A tyrosine sits among charged side chains on a helical face of the target, a nucleotidyltransferase from Aquificae (the sequence may cover just one domain). The binder is an 80-residue minibinder that meets this face with its first and third helices. All structures and binding effects here are computed rather than measured, so they may be mistaken.

Target sequence: MRRRLEEFEKAFYRLMEAVNEAQSELEIDGVIQRFEFTFELAWKALQEHLREEGIICNSPRRCLKEAYKVGLIEDEKVWLKILEDRNLSVHTYDFSTSRAIFDRIKTLYLDAFEKLLQRLKEY

Starting binder: NLTDRYVRIARRLLRRVSGKIPRRSGRNAAKYKGVIPLLRELAELLKKFENASEEEQKKIIKKMIKIIPEIAEEEEKAEQ

In silico complex, binder last:
């Protein structure tokens, strides 16, 4: 049973819904909260999978590096930007930053999350 | 654009989950019976999308976004 993968999948679909519906600044902040949660579950799903392969990683950055080495993610630069934006979202009170993160979620991060989800579900 | 991304996501989900359903009859076909009508509905939405106006495409996307988690939930039930 792959509990973290199931949680990641559910969070990703909720993020998709929020992105499609968001118009106001409050709704965009909601998208960013769902993005943060989705990323947390994505790297935990990576950690769970890598542990089954005998690879130990205990931080998001380490788990992303190991995932890239074994081909679970192909877009390392995109995933490092995801990590950067997750860290930025915790410290930002500025809507222009929130808008920029929202735009990157739409144009880059949904695809990155979906590709990882499908890859993990193939095992 | 966002619309194209959602369509790609829906097509991948449809292909992956449909591939789990045996074409030959058996115990495994019965396990997935709850997901089959949802997969048919998603396939019909994707077919309608191809020739839909921009306004109708937005309505189809909203329907797909609602049905995709239902498919995932029925898939999970089938695999328990």
């Amino acid at each position: 049973m792959r509990r973290r993968l199931e949680e990641f999948e559910k969070a990703f679909y909720r993020l998709m819904e929020a992105v499609n519906e968001a118009q106001s600044e409050l709704e965009i902040d909601g998208v960013i909260q769902r993005f943060e949660f989705t990323f947390e579950l994505a790297w935990k799903a990576l950690q769970e999978h890598l542990r089954e392969e005998g690879i130990i990683c205990n931080s998001p950055r380490r788990c992303l590096k190991e995932a890239y080495k074994v081909g679970l993610i192909e877009d390392e630069k995109v995933w490092l930007k995801i990590l950067e934006d997750r860290n930025l979202s915790v410290h930002t009170y500025d809507f222009s930053t929130s808008r920029a993160i929202f735009d990157r979620i739409k144009t880059l991060y949904l695809d990155a999350f979906e590709k990882l989800l499908q890859r993990l579900k193939e095992y | 654009n966002l619309t194209d991304r959602y369509v790609r996501i829906a097509r991948r989900l449809l292909r992956r989950v449909s591939g789990k359903i045996p074409r030959r009859s058996g115990r495994n076909a019965a396990k997935y019976k709850g997901v089959i009508p949802l997969l048919r509905e998603l396939a019909e939405l994707l077919k309608k999308f191809e020739n839909a106006s921009e306004e109708e495409q937005k309505k189809i996307i909203k329907k797909m976004i609602k049905i995709i988690p239902e498919i995932a939930e029925e898939e999970e039930k089938a695999e328990q």

That tyrosine is target Tyr13. In the starting model, binder Ile68, Pro69 and Ala72 gather around it from helix 3. On helix 1, binder Tyr6 and Ile9 rest against target Met16, while a row of binder arginines faces target Asp111, Glu114 and Lys121. Every mutation is in the binder, and each mutant is compared with the parent sequence, the best design up to that point.

With p.Arg12Leu, p.Arg16Asp and p.Pro69Ile together, the modelled interaction gets weaker. Binder Leu12 touches target Gln118 but cannot keep the arginine's salt bridge to Glu114. Binder Asp16 loses the hydrogen bond to target Gln118 and only grazes Lys121. Binder Ile69 covers more than the proline does, reaching target Arg14 and Glu17 as well as Tyr13. The lost polar contacts may outweigh that gain, though the three effects cannot be separated.

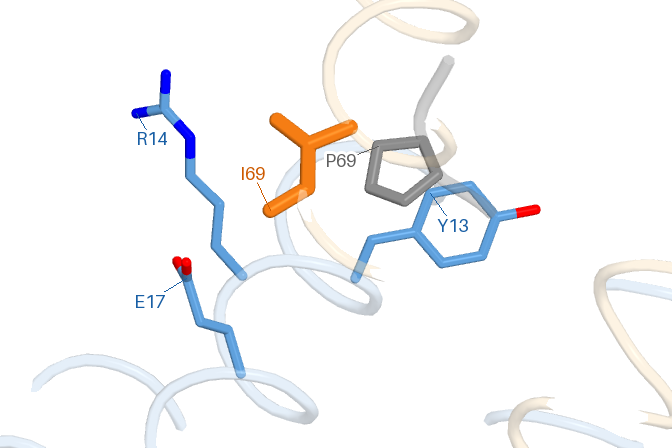
The p.Pro69Ile site with target Tyr13, Arg14 and Glu17, showing the old side chain in gray, the new one in orange and target residues in blue. Dashes in these pictures mark polar contacts in a single prediction; the discussion ignores those that don't recur across predictions.

The combination of p.Ile9Val, p.Arg16Lys and p.Glu76His is predicted to be damaging. Binder Val9 keeps target Met16 and Glu114 and adds Tyr13. Binder Lys16 pairs with target Glu9, but it gives up the hydrogen bond to Gln118 and remains a positive charge beside Lys121. Binder His76 hardly reaches target Glu6 or Lys10, so the glutamate's salt bridge to Lys10 goes with little to replace it.

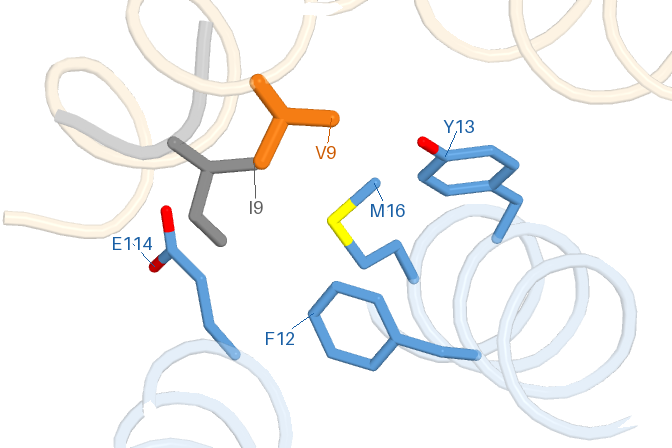
Close-up of p.Ile9Val with target Phe12, Tyr13, Met16 and Glu114.

On its own, p.Pro69Leu makes the modelled interaction much weaker. The proline lies against target Tyr13, whereas the leucine mutant cannot be placed on the target with confidence. Isoleucine still docks in the earlier triple mutant, so leucine's shape may be the difficulty, but there are no reliable new contacts to confirm this. The starting binder remains the parent sequence.

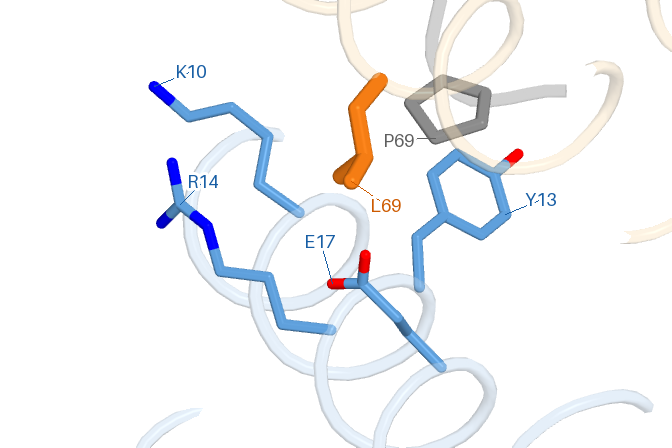
Close-up of p.Pro69Leu with target Lys10, Tyr13, Arg14 and Glu17.

A mutant carrying p.Ile9Val, p.Arg16Asp and p.Ile65Leu is predicted to be strongly advantageous, and it becomes the parent sequence. Binder Asp16 now forms a salt bridge with target Lys121, where arginine puts like charges together. Binder Val9 again adds target Tyr13, and binder Leu65 adds target Met16 to the isoleucine's contacts with Glu17 and Asn20. Binder Arg5 and Arg8 also pair with target Glu114, as they do in both earlier triple mutants. Better charge matching and fuller cover of the methionine plausibly help. Still, the valine and aspartate have each appeared in a losing mutant, and the leucine is not tested alone, so the credit belongs to the set.

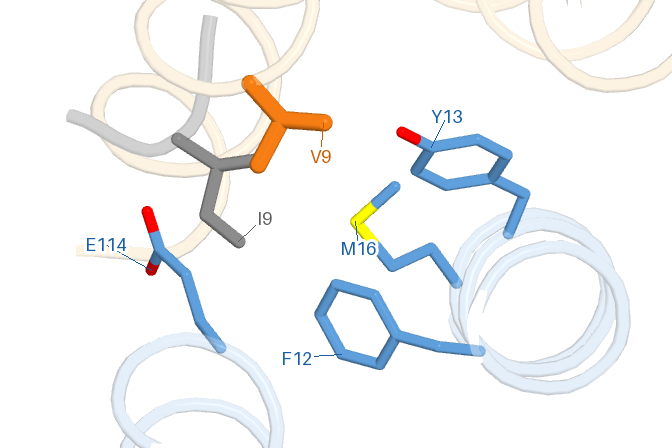
The p.Ile9Val site among target Phe12, Tyr13, Met16 and Glu114.

Introducing p.Leu2Glu, p.Lys62Leu and p.Lys66Gln greatly weakens the modelled interaction. The binder moves to a different pose, in which none of the new residues holds a lasting contact. In the parent sequence, Leu2 only brushes target Val19, Lys106 and Leu110, and Lys66 is marginally in touch with target Glu17, but Lys62 makes a salt bridge with target Glu21. Removing two positive charges opposite these glutamates is one possible cause.

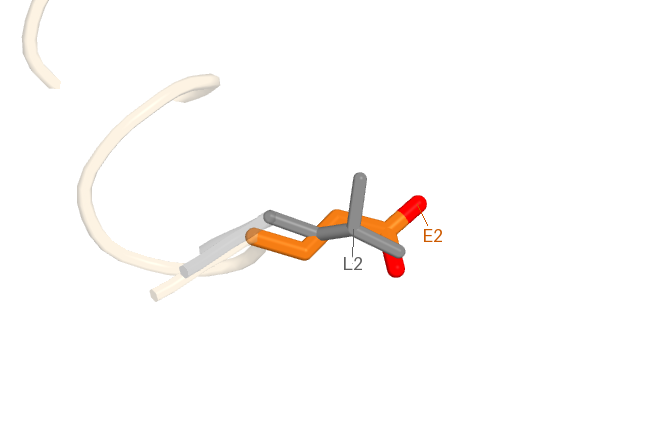
The p.Leu2Glu site with the old binder laid onto the new pose, where no target residue is near enough to be drawn.

For p.Glu73Lys with p.Glu76Met, the predicted effect is damaging. Both binder glutamates form salt bridges with target Lys10 in the parent sequence. Binder Met76 lies against target Glu6 and Lys10 and removes a like-charge pairing with Glu6, but binder Lys73 has no stable contact. Target Lys10 thus loses both acidic partners and gains a positive neighbour, which may explain the decline.

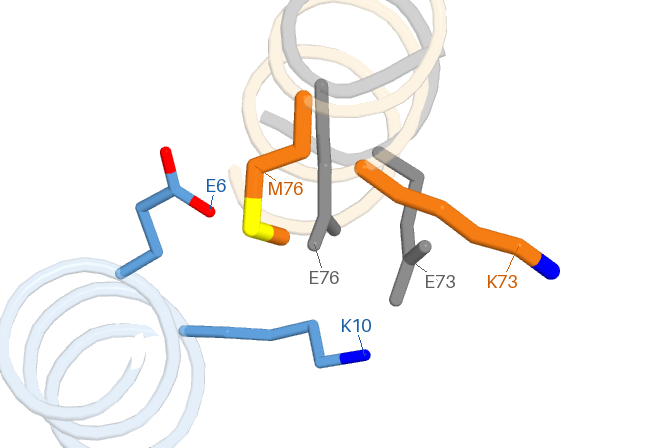
Close-up of p.Glu76Met and p.Glu73Lys with target Glu6 and Lys10.

When p.Pro69Ile is paired with p.Glu76Ile, the modelled interaction gets stronger, and both mutations are carried forward. Binder Ile69 extends the proline's contact with target Tyr13 to Arg14 and Glu17. Binder Ile76 trades a salt bridge to target Lys10 for nonpolar contact with Lys10 and Glu6, and no longer sets an acid beside Glu6. Charged side chains have hydrocarbon stems that a hydrophobic residue can rest on, which probably suits both isoleucines. Binder Glu73 also stays next to target Lys10 this time. Neither mutation is isolated, so their shares are unknown.

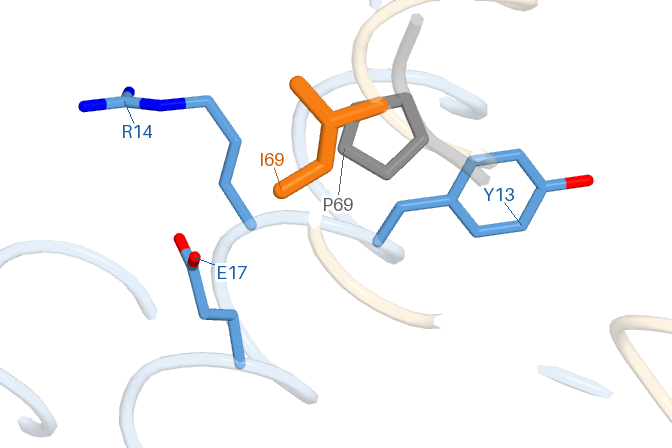
The p.Pro69Ile site beside target Tyr13, Arg14 and Glu17.

The single mutation p.Tyr6Phe is predicted to be severely damaging. Binder Tyr6 sits against target Met16 and Asn20 and hydrogen-bonds to the Met16 backbone. Phenylalanine keeps the ring but lacks the hydroxyl, and the mutant has no dependable docking position. The likely inference is that this hydrogen bond helps fix helix 1 in place.

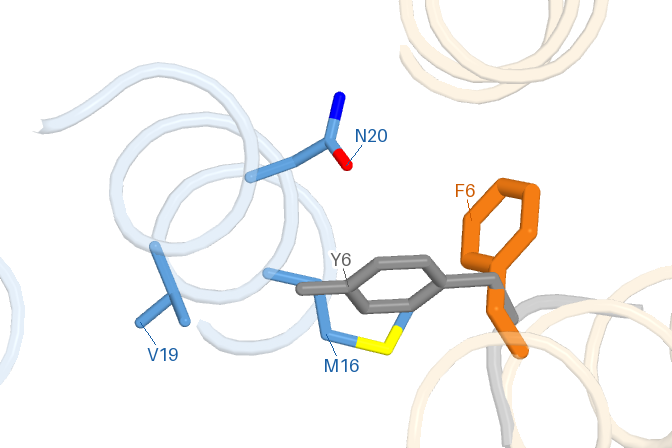
Close-up of p.Tyr6Phe with target Met16, Val19 and Asn20, the mutant laid onto the earlier design's pose.

Combining p.Lys62Arg, p.Glu73Leu and p.Ile76Leu leaves the modelled interaction far weaker. In the parent sequence, Lys62 pairs with target Glu21, Glu73 touches target Lys10, and Ile76 spans target Glu6 and Lys10. No trustworthy pose emerges for the mutant. The arginine keeps its predecessor's charge and Leu76 stays hydrophobic, so losing the acid at binder position 73 is a suspect, although altered side-chain shapes could matter as much.

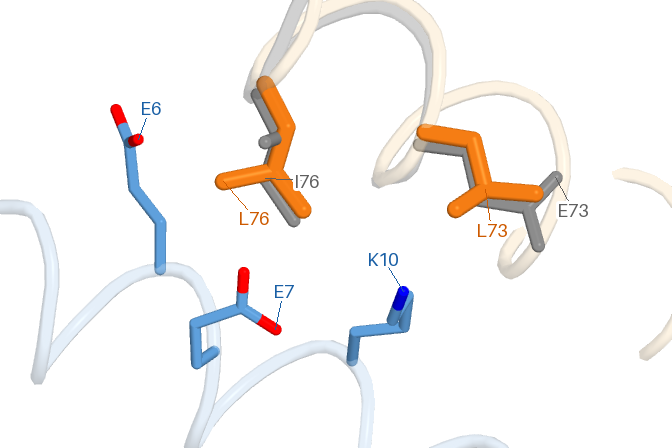
Close-up of p.Ile76Leu and p.Glu73Leu with target Glu6, Glu7 and Lys10, the mutant laid onto the earlier design's pose.

The pair p.Arg5Tyr and p.Leu65His is expected to be highly damaging, and its placement on the target is uncertain. Binder Arg5 lays its long chain against target Met16 and Leu110 and forms salt bridges with Asp111 and Glu114, which tyrosine cannot reproduce. Histidine also puts a polar ring where binder Leu65 covers target Met16, Glu17 and Asn20. Either change could be responsible.

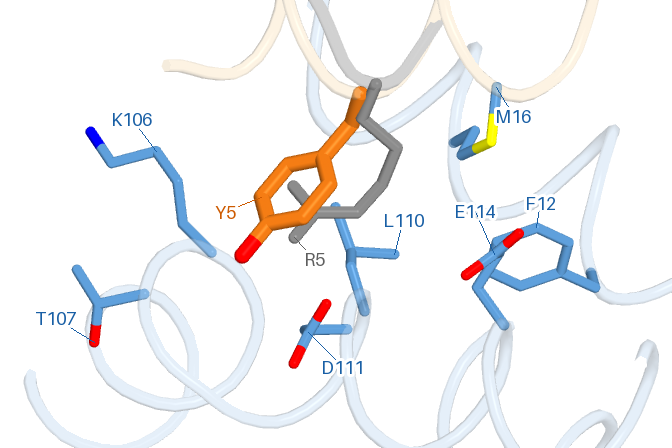
The p.Arg5Tyr site with target Phe12, Met16, Lys106, Thr107, Leu110, Asp111 and Glu114.

With p.Ile61Val, p.Ile76Val and p.Glu79Ser, the modelled interaction weakens. Binder position 61 just skims target Asn20 with either side chain. Binder Ser79 replaces a like-charge contact with a hydrogen bond to target Glu6, which looks helpful in itself. The shorter binder Val76, however, loses target Lys10 and scarcely meets Glu6, so reduced packing there is the most visible cost.

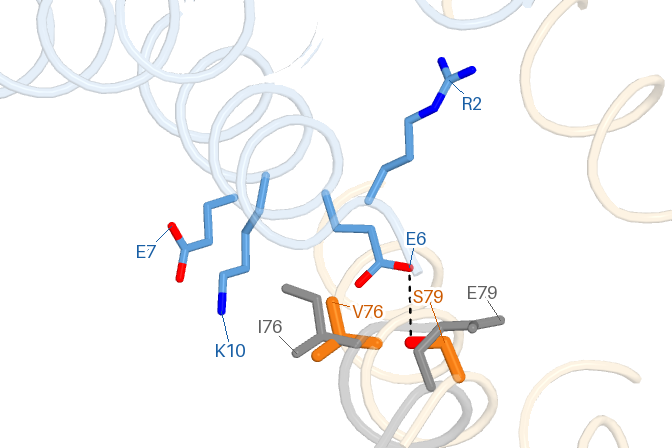
Close-up of p.Ile76Val and p.Glu79Ser with target Arg2, Glu6, Glu7 and Lys10.

A large predicted loss of binding follows p.Tyr6Phe, p.Leu13Ala and p.Glu79Asn, and no convincing pose is found. The mutant lacks the hydroxyl of binder Tyr6, shortens the binder leucine that touches target Tyr13, and removes the acid beside target Glu6. Since the phenylalanine alone has a similar effect, little can be learned about the other two mutations.

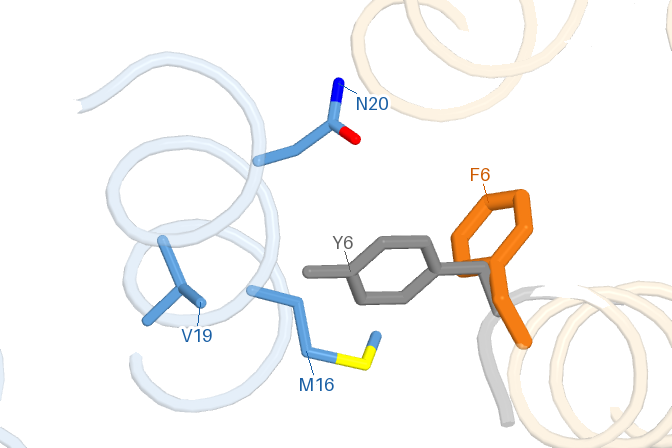
The p.Tyr6Phe site with target Met16, Val19 and Asn20, the mutant superimposed on the earlier design's pose.

Together, p.Arg5Glu, p.Arg8Lys and p.Glu73Asp are predicted to be very damaging, with no reliable binding position. Binder Glu5 would face target Asp111 and Glu114, turning the arginine's attraction into likely repulsion. The other mutations keep their charges but shorten the reach of binder position 8 toward target Glu114 and of position 73 toward target Lys10. The charge reversal is the most obvious explanation, though it is not isolated.

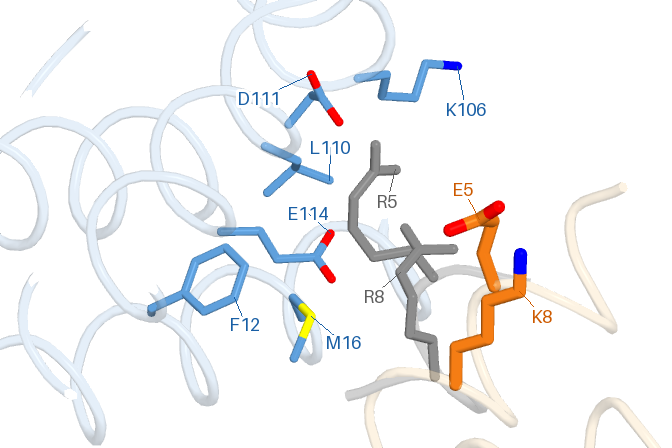
Close-up of p.Arg5Glu and p.Arg8Lys with target Phe12, Met16, Lys106, Leu110, Asp111 and Glu114, the mutant laid onto the earlier design's pose.

The charge swap p.Glu75Lys is predicted to be tolerated, with essentially no change, and is not carried forward. Binder Glu75 sits close to the like-charged target Glu9. The lysine forms a salt bridge there but also comes near target Lys121, so one repulsion appears to be exchanged for another.

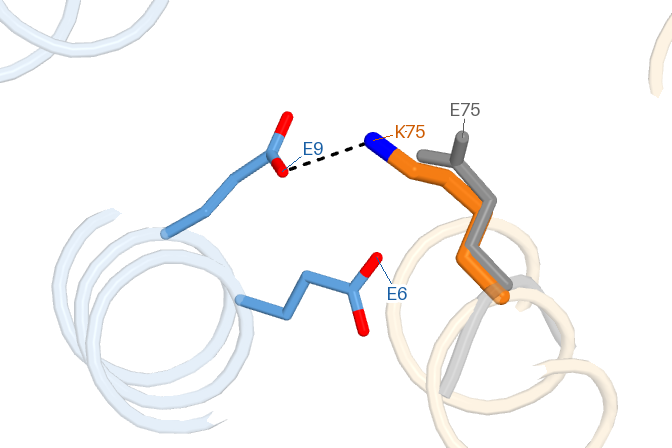
Close-up of p.Glu75Lys with target Glu6 and Glu9.

With p.Ile68Met alone, the modelled interaction gets stronger, and the mutant becomes the parent sequence. Old and new side chains both lie against target Tyr13, so the contacts do not explain the gain. Methionine is flexible and its sulfur often sits well against aromatic rings, which may allow a closer fit.

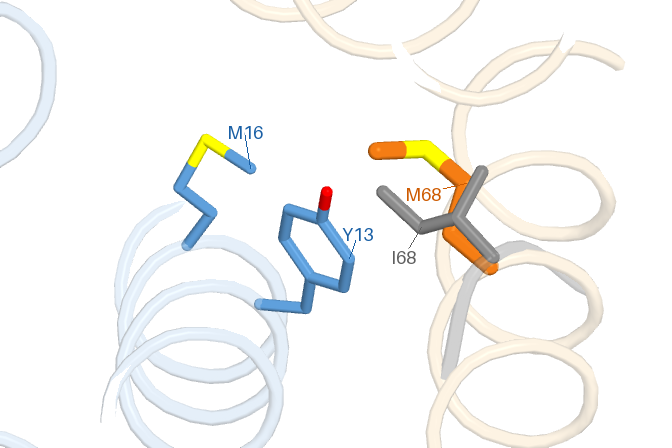
Close-up of p.Ile68Met with target Tyr13 and Met16.

In this background, p.Tyr6Phe makes the modelled interaction much weaker. The binder adopts another pose, where its Phe6 has no persistent contact and the tyrosine's hold on target Met16 and Asn20 is gone. This second isolated test supports the inference that the hydroxyl matters.

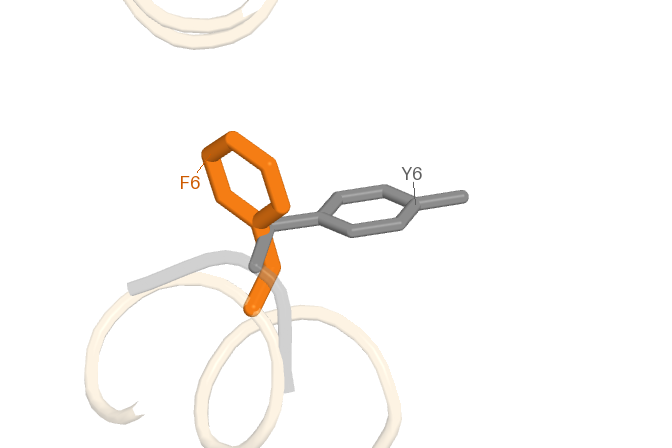
The p.Tyr6Phe site with the old binder laid onto the new pose and no target residue close enough to draw.

The best design overall carries p.Ile9Val, p.Arg16Asp, p.Ile65Leu, p.Ile68Met, p.Pro69Ile and p.Glu76Ile. Its interface is modelled with confidence, and it is predicted to bind far better than the starting binder.

Final binder: NLTDRYVRVARRLLRDVSGKIPRRSGRNAAKYKGVIPLLRELAELLKKFENASEEEQKKIIKKMLKIMIEIAEEEIKAEQ

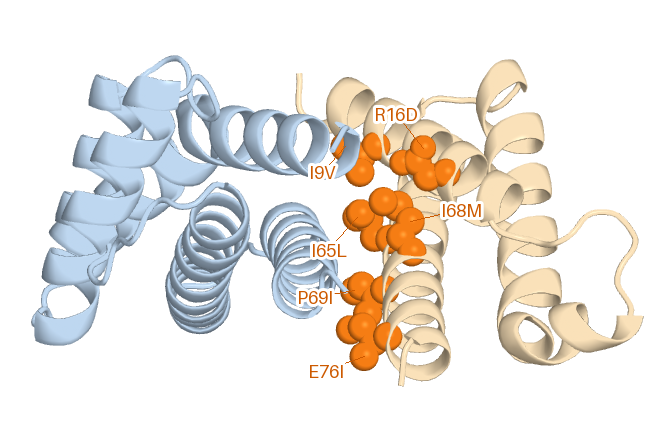
The whole final complex, with the target in pale blue, the binder in pale orange and side chains that differ from the start as orange spheres.

The predictions favor a hydrophobic centre over target Tyr13 and Met16, supplied by binder Val9, Leu13, Leu65, Met68, Ile69 and Ala72. The clearest single-residue preferences are tyrosine at binder position 6, for its hydrogen bond to the target Met16 backbone, and methionine over isoleucine at position 68. Around this centre, evidence from combined mutations favors matched charges: binder Arg5 and Arg8 toward the target's Asp111 and Glu114 patch, Arg12 toward Glu114, Asp16 toward Lys121, Lys62 and Lys66 toward Glu21 and Glu17, and Glu73 toward Lys10. Binder position 76 does best in the mutant with isoleucine lying across target Glu6 and Lys10, while position 75 accepts either glutamate or lysine.

The models argue against phenylalanine at binder position 6 and leucine at position 69. Less directly, they also discourage removing the positive charge at binder positions 5 and 62, replacing the glutamate at 73, or shortening the side chain at 76.